# Side-chain replacements in a nanobody directed at a Sphingomonas DUF559 protein

A tryptophan at the end of a β-strand, just ahead of a short helix bearing a histidine and a glutamate, was the most distinctive residue of the site examined here. The target was a DUF559 domain-containing protein from an unclassified Sphingomonas, possibly a single domain of it, and the binder was a nanobody. All structures and binding outcomes described here were predicted by computation, and none was measured.

Target sequence: MRLYQNQPAGTVDQLRALRRTPTDAEKRLREVLREGLPSYKWRFQVPIGPYRVDFLCFSERLVIEVDGGQHAEAAEYDAARTRFLESEGYRVLRFWNHEVLGNTDGVVAEVARHLKGADQ

Starting nanobody: QVQLQESGGGLVQPGGSLRLSCAASGRTSNVKTASWFRQAPGKEREFVATAFVSNGRTFYADSVQGRFTVSRDNAKNTVYLQMNSLKPEDTAVYYCAIPQSYLVTAGYLYWGQGTQVTVSS

Co-folded model of the target and the binder:
């Protein structure tokens, strides 16, 4: 049992405060994952422990993150987040917003390479 | 692994031009994407422009669209950023970046050391 059940009474409000409107890149990727990889169940903005992940395929234990590239300042937070997700059995893919928007088919192909039995 | 070195920064007056270079060395055969970012003092690093190796596409931040052009010289493993009609708000350290892997635990992004661009009268 990690920090989740022992957290202060405001923890649910903190997770809700982290919830945000999806970016254009997130909306685009949601659309193309459902269209291009329809045999998998794709969940969006999913809480896992103290974190919210952008995309999840639970059967494959695959997390996908899409961000804007400001991570030099947040590298330690990203490392802690990544270590937690891995300790729970997840693999984490990360793409920049501009990769999703500017090279959508390449991103979908990369995701497919990490799925068991994915169509080519 | 890949090493990146930016160059071409400097001091330029508003309305001027500069051309930045990002030379890649090491194991460059798997490079798929080369991106430019910039960081002004006290601000977060922000995306500027990118080139996609496999299909020749480019993509730009709204703030630089029409003024900046990214291009590549595959023979030299070099990505360029041509910056025209420069404004004081373009003042920043400019970085190039290349993803090593999209699986976060299999590798890390490679960043250059940065090159300073200063637009001032």
């Amino acid at each position: 049992m990690r920090l989740y059940q022992n957290q202060p009474a405001g923890t649910v409000d903190q997770l809700r405060a982290l919830r945000r409107t999806p970016t254009d890149a997130e909306k685009r990727l949601r659309e193309v994952l459902r269209e291009g990889l329809p045999s998998y169940k794709w969940r969006f903005q999913v809480p896992i422990g103290p974190y919210r992940v952008d995309f999840l395929c639970f059967s494959e234990r695959l997390v996908i993150e899409v961000d804007g590239g400001q991570h030099a300042e947040a590298a330690e937070y990203d490392a802690a987040r990544t270590r937690f997700l891995e300790s729970e059995g997840y693999r984490v893919l990360r793409f920049w917003n501009h990769e999703v928007l500017g090279n959508t088919d390449g991103v979908v192909a990369e995701v497919a390479r990490h799925l068991k039995g994915a169509d080519q | 692994q890949v090493q990146l070195q930016e160059s071409g920064g400097g001091l330029v007056q508003p309305g001027g031009s500069l051309r930045l270079s990002c030379a890649a060395s090491g194991r460059t055969s798997n490079v798929k994407t080369a991106s430019w970012f910039r960081q002004a003092p006290g601000k977060e690093r922000e995306f500027v422009a990118t080139a996609f190796v496999s299909n020749g596409r480019t993509f730009y931040a709204d703030s630089v669209q029409g003024r900046f052009t990214v291009s590549r010289d595959n023979a030299k493993n070099t990505v360029y950023l041509q910056m025209n009609s420069l404004k004081p708000e373009d003042t920043a350290v400019y970085y190039c970046a290349i993803p090593q892997s999209y699986l976060v635990t299999a590798g890390y992004l490679y960043w250059g050391q940065g090159t300073q661009v200063t637009v001032s009268s």

Residues are numbered sequentially along each chain, not by an antibody scheme. In the starting model, the target's Trp96 and His98 lay against the nanobody's framework and neighbouring loop residues. CDR2 covered the target from His98 to Asn103, while CDR3 formed backbone hydrogen bonds with the target strand at Val92 and Arg94. Each step altered the best design so far and was compared with it.

## 1. Phe59Trp/Tyr102Phe

The variant carrying Phe59Trp/Tyr102Phe ranked far worse and was discarded. In CDR2, Phe59 had rested on the target's His98, Leu101 and Gly102. In CDR3, Tyr102 had paired its backbone with target Arg94, lain against Phe95, Glu99 and Glu110, and hydrogen-bonded to Glu99. The replacements enlarged one ring and removed the hydroxyl from the other. No reliable complex was predicted, so neither could be singled out as the cause.

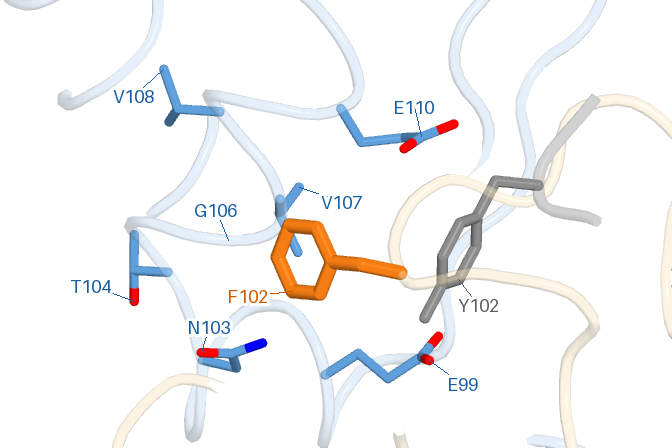
Tyr102Phe, overlaid on the earlier complex near target Glu99, Val107 and Glu110, with the old side chain in gray, the new one in orange and target residues in blue. These views use one predicted model apiece and draw its polar contacts as dashes; some don't hold up in repeat predictions, and the text doesn't count them.

## 2. Lys32Arg/Ala34Gly

Predicted affinity was lower with Lys32Arg/Ala34Gly, and the starting design was kept. Neither CDR1 position held a persistent contact with the target before or after, so the contacts did not explain the loss. Arginine preserved the positive charge, whereas glycine removed a methyl group and may have loosened the backbone.

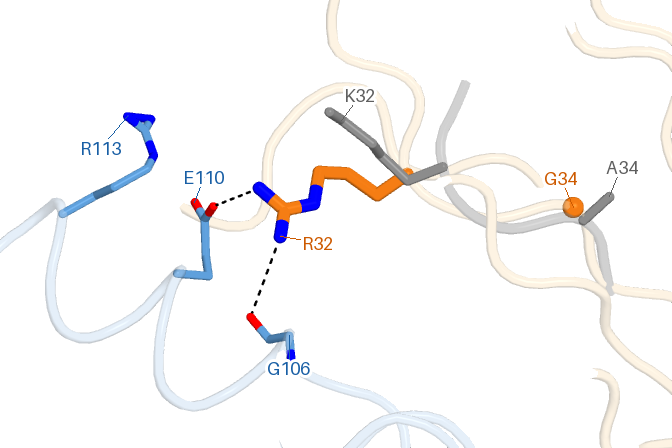
Lys32Arg/Ala34Gly, shown with target Gly106, Glu110 and Arg113.

## 3. Tyr102Ser/Leu103Ile

With Tyr102Ser/Leu103Ile in CDR3, the design ranked far worse and was set aside. Serine retained a hydroxyl but lacked the ring that had covered the target's Phe95, Glu99 and Glu110. Isoleucine moved the branch point of Leu103, which had fitted against target Leu93 and His114, closer to the backbone. Either change might have unsettled the loop, and the variant could not be placed on the target with confidence.

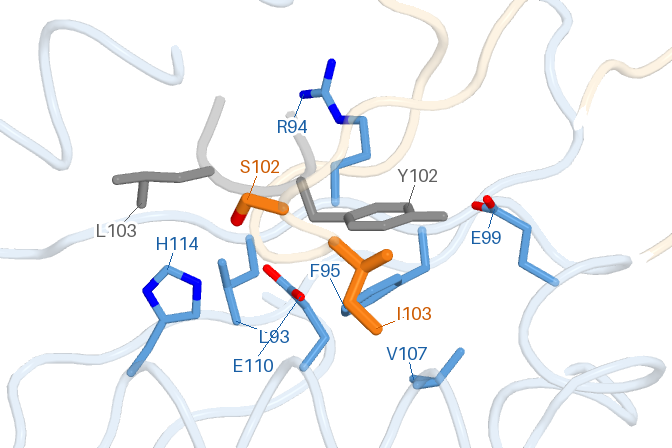
Tyr102Ser/Leu103Ile, superimposed on the earlier complex beside target Leu93, Phe95, Glu99, Glu110 and His114.

## 4. Ser54Pro/Leu109Ala

Ser54Pro/Leu109Ala gave a far lower predicted affinity and was not retained. Ser54 in CDR2 had made no lasting target contact, while Leu109 in CDR3 had leaned on the target's Trp96. Alanine may have been too short to reach the indole, and proline may have distorted CDR2. Without a dependable model of the complex, these explanations could not be separated.

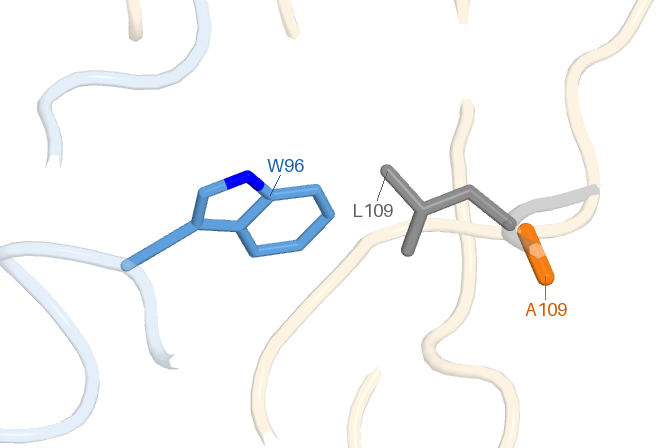
Leu109Ala, overlaid on the earlier complex next to target Trp96.

## 5. Val104Asn/Thr105Asn

The CDR3 pair Val104Asn/Thr105Asn ranked far worse, leaving the starting design in place. Val104 had formed a backbone hydrogen bond with target Val92 and nestled against Val92 and Arg94, and Thr105 had touched and hydrogen-bonded to target Glu86. Valine and threonine are β-branched and favor extended backbones more than asparagine does. The strand pairing may therefore have suffered, although no trustworthy binding geometry emerged to confirm this.

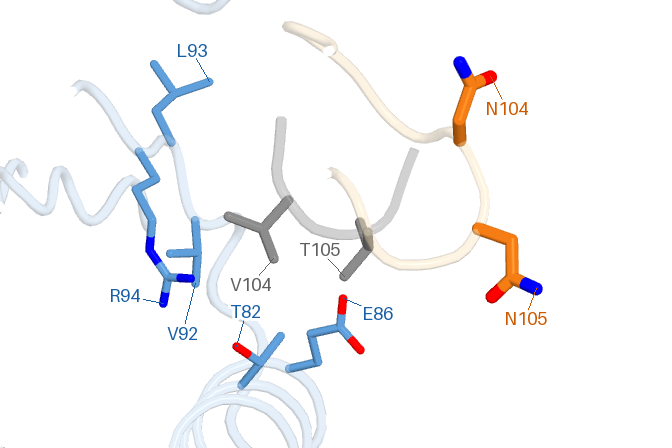
Val104Asn/Thr105Asn, laid over the earlier complex near target Glu86, Val92 and Arg94.

## 6. Ser35Phe/Val104Leu

Predicted affinity fell a long way with Ser35Phe/Val104Leu, and both replacements were dropped. Ser35 in CDR1 had sat against the target's Trp96 and hydrogen-bonded to His98, where a phenyl ring could plausibly have caused crowding. Leucine kept binder position 104 hydrophobic but gave up β-branching beside the target strand. The predicted arrangement was too uncertain to assign the loss to either.

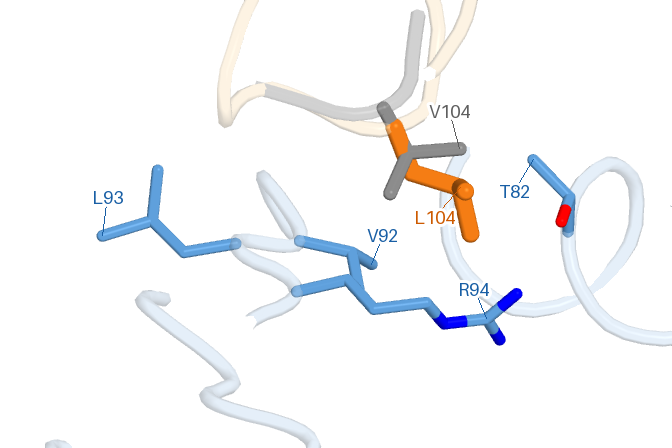
Val104Leu, shown with target Thr82, Val92, Leu93 and Arg94.

## 7. Ala34Gly

On its own, Ala34Gly ranked worse and was rejected. The position again made no stable target contact, yet the binder's Ser35 and Ala97 both lost their packing against target Trp96. The alanine thus appeared to support the binding surface indirectly, perhaps by holding its neighbours in position. This replacement could have accounted for the decline in step 2, leaving the effect of Lys32Arg unresolved.

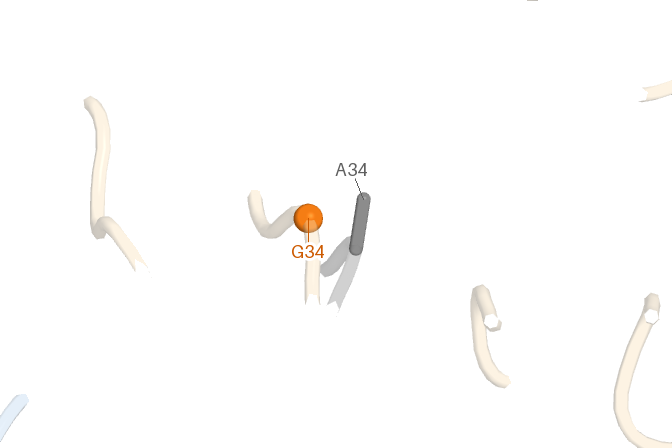
Ala34Gly, with no target residue near enough to be drawn.

## 8. Pro99Gln

Pro99Gln raised the predicted affinity and became the best design so far. The CDR3 proline had only rested against the target's Trp96. Glutamine kept that packing and added hydrogen bonds to Trp96 and Glu99, suggesting that a flexible chain with an amide tip suited this partly aromatic, partly polar surface.

The surrounding contacts also changed. The binder's Trp111 came to lie on target Trp96 while Ser35 and Ala97 left it, and framework Phe37 lost its contact with target Gly69.

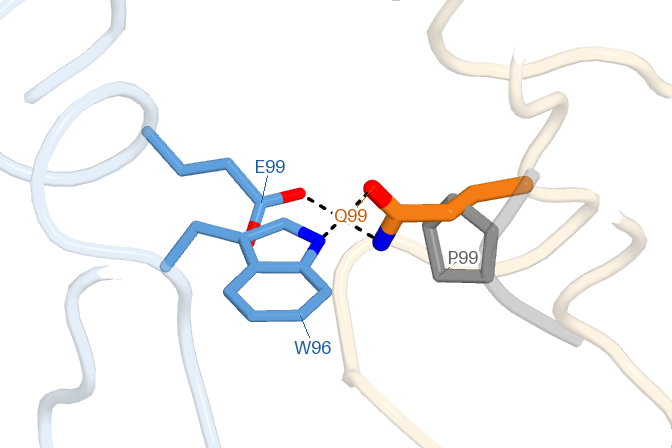
Pro99Gln, shown with target Trp96 and Glu99.

## 9. Thr33Ser

Thr33Ser left the predicted affinity essentially unchanged and was not adopted. In the best design so far, this CDR1 threonine only grazed the target's Glu99, whereas serine hydrogen-bonded to it. The new bond brought no evident benefit, possibly because an exposed hydroxyl and carboxylate are already well satisfied by water.

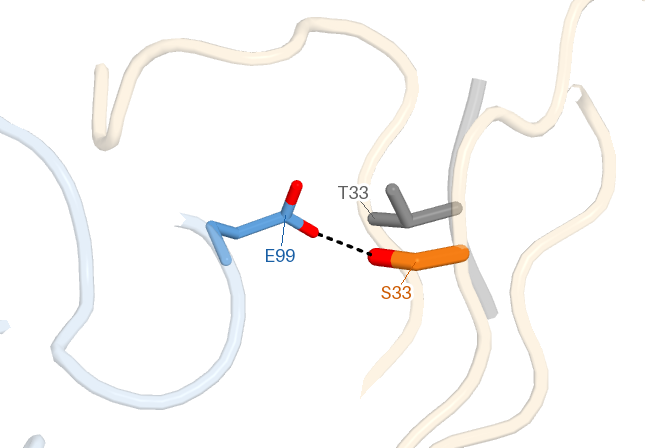
Thr33Ser, shown beside target Glu99.

## 10. Arg57Gly/Leu109Asp

The design with Arg57Gly/Leu109Asp ranked about the same, so the Pro99Gln design was kept. Arg57 in CDR2 had by then been only brushing the target's Gly102 and Asn103, and glycine made no regular contact. Aspartate at binder position 109 still lay against target Trp96, despite its charge.

The nanobody shifted on the target: its Thr33 and Ser35 gained packing on Trp96, Thr33 hydrogen-bonded to Glu99, and Trp111 moved off Trp96. These gains may have offset the losses. At least in this combination, neither the arginine nor the leucine was indispensable.

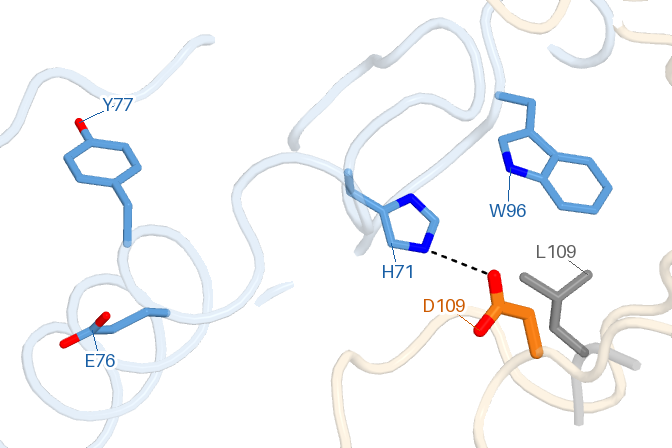
Leu109Asp, shown with target His71, Glu76, Tyr77 and Trp96.

## 11. Ser35Arg/Val104Ser

A lower predicted affinity followed Ser35Arg/Val104Ser, which was not carried forward. Ser35 had made only slight contact with the target's His98, and arginine formed a salt bridge with Glu99. In the best design so far, Val104 paired its backbone with target Arg94 and lay along Arg94, Phe95 and Trp96. Serine instead paired with Val92, touched Thr82 and Val92, and hydrogen-bonded to Arg94, while the binder's Thr105 gained contact with target Glu86.

Meanwhile, the binder's Phe37 and Thr50 came away from target His98, and Phe52 from Gly102. The new polar interactions apparently did not compensate for the lost packing, though either replacement could have been responsible.

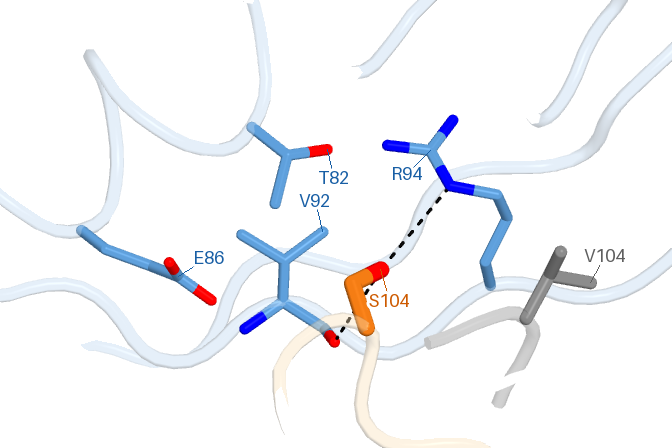
Val104Ser near target Thr82, Glu86, Val92 and Arg94, with the earlier binder superimposed on the new complex.

## 12. Gln99Asn

Shortening the CDR3 amide by Gln99Asn produced a design that ranked worse, and glutamine was retained. Asparagine lost the packing on target Trp96 and the hydrogen bonds to Trp96 and Glu99, keeping only a marginal contact with the latter. A new hydrogen bond from the binder's Thr33 to target Glu99 did not make up the difference. Because both side chains end in the same group, reach was the likely distinction.

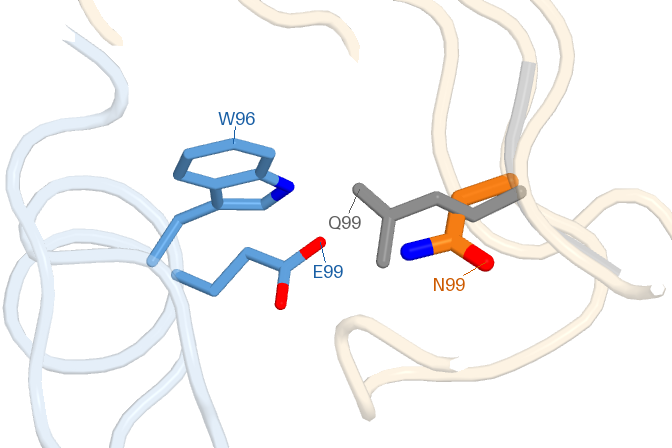
Gln99Asn, shown with target Trp96 and Glu99.

## 13. Phe59Trp/Val104Ile

Phe59Trp/Val104Ile ranked better and was taken forward as the best design so far. Both residues kept their predecessors' partners: Trp59 covered the target's His98, Leu101 and Gly102, and Ile104 lay along Arg94, Phe95 and Trp96 with its backbone bonded to Arg94. Elsewhere, the binder's Thr33 hydrogen-bonded to target Glu99, Phe52 reached His98, and Ser54 hydrogen-bonded to Asn103.

Somewhat larger hydrophobic side chains probably filled the existing sites more completely, with isoleucine preserving valine's β-branching. Their separate contributions were unknown, but Trp59, part of the unfavorable pair in step 1, was evidently compatible with this background.

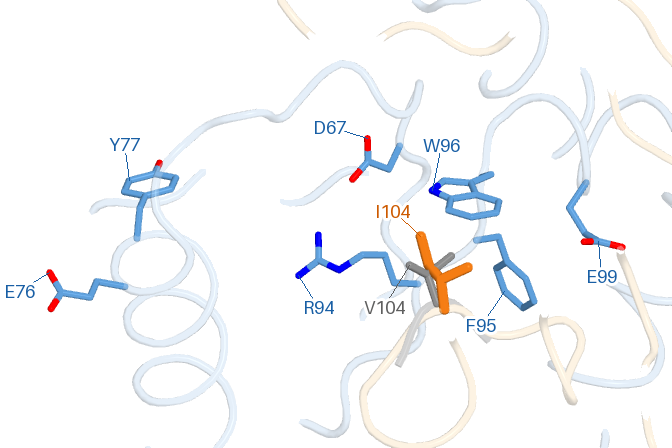
Val104Ile, shown with target Tyr77, Arg94, Phe95 and Trp96.

## 14. Ser35Ala/Tyr102Phe

Predicted affinity was higher with Ser35Ala/Tyr102Phe, and this variant became the best design so far. Each replacement removed a hydroxyl. Ser35 had hydrogen-bonded to the target's His98, whereas alanine settled against Trp96. Tyr102 had been lying on target Phe95, Glu99 and Gly106; phenylalanine kept Phe95 and Glu99, exchanged Gly106 for Glu110, and paired its backbone with Arg94.

The binder also moved. Its Thr33 gained packing on target Trp96 and its Leu103 on Arg91, while Lys32 came near the like-charged target Arg113. Binder Glu44, Arg45 and Asn55 lost contacts with target Gln70, Gly69 and Gly102, respectively. Closer nonpolar packing may have outweighed these costs, though neither replacement was isolated. Both changes from step 1 were now present, suggesting that their effect depended on the surrounding sequence.

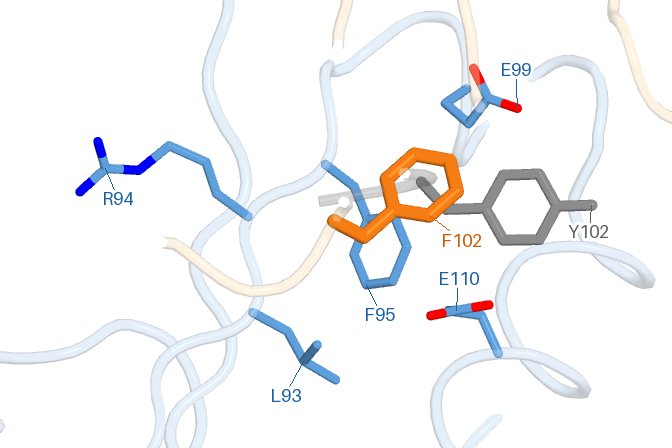
Tyr102Phe beside target Arg94, Phe95, Glu99 and Glu110, with the earlier binder overlaid on the new complex.

## 15. Tyr108Thr

Tyr108Thr made no appreciable difference to the ranking and was not kept. The CDR3 tyrosine had hydrogen-bonded to the target's Arg94, and the shorter threonine made no consistent contact. The binder's Lys32 gained a salt bridge with target Glu110, and Arg57 a hydrogen bond to the backbone of Gly102. Either these compensated, or the tyrosine's bond had contributed little.

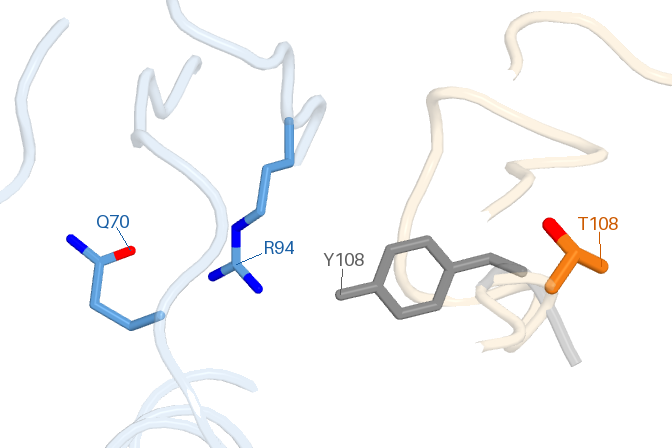
Tyr108Thr, shown with target Gln70 and Arg94.

## The best design and the preferences of the site

The best design overall was that of step 14, carrying Ser35Ala/Phe59Trp/Pro99Gln/Tyr102Phe/Val104Ile. It ranked far better than the starting nanobody, and its interface was predicted with confidence.

Final nanobody: QVQLQESGGGLVQPGGSLRLSCAASGRTSNVKTAAWFRQAPGKEREFVATAFVSNGRTWYADSVQGRFTVSRDNAKNTVYLQMNSLKPEDTAVYYCAIQQSFLITAGYLYWGQGTQVTVSS

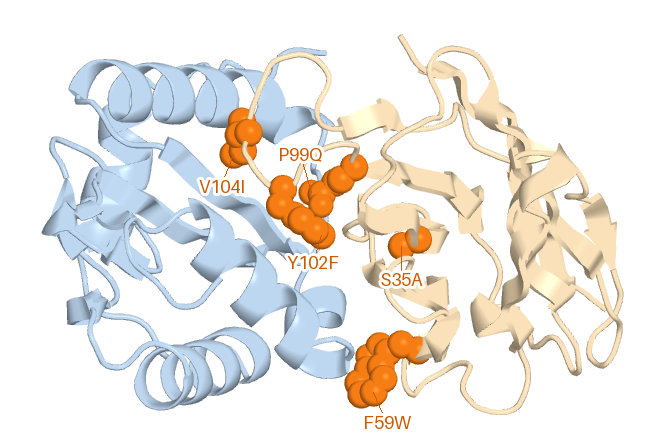
The whole final complex, with the target in pale blue, the binder in pale orange and side chains that differ from the start as orange spheres.

The predictions favored close packing around the target's Trp96, supplied in the final model by binder Thr33, Ala35, Phe37, Ala97, Gln99 and Leu109. Glutamine at binder position 99 had the clearest individual support, outranking both proline and asparagine, although its hydrogen bonds did not persist in the final model. At binder position 35, the small alanine and serine fared best. Target His98 and the adjoining helical surface were covered by binder Phe37, Phe47, Thr50, Phe52 and Trp59, a largely aromatic set.

Along the target strand, the favored CDR3 combined an aromatic ring at position 102, leucine at 103 and a β-branched hydrophobic residue at 104, ending with backbone bonds to target Arg94 and Val92. Binder positions 33, 57, 108 and 109 tolerated some change, and an added hydrogen bond or salt bridge did not by itself ensure a higher predicted affinity.

The predictions argued against glycine at binder position 34 and the shorter amide at 99. Less certainly, because these were tested only in pairs, they also argued against bulky residues at 35, loss of the ring at 102, and leucine or polar side chains at 104.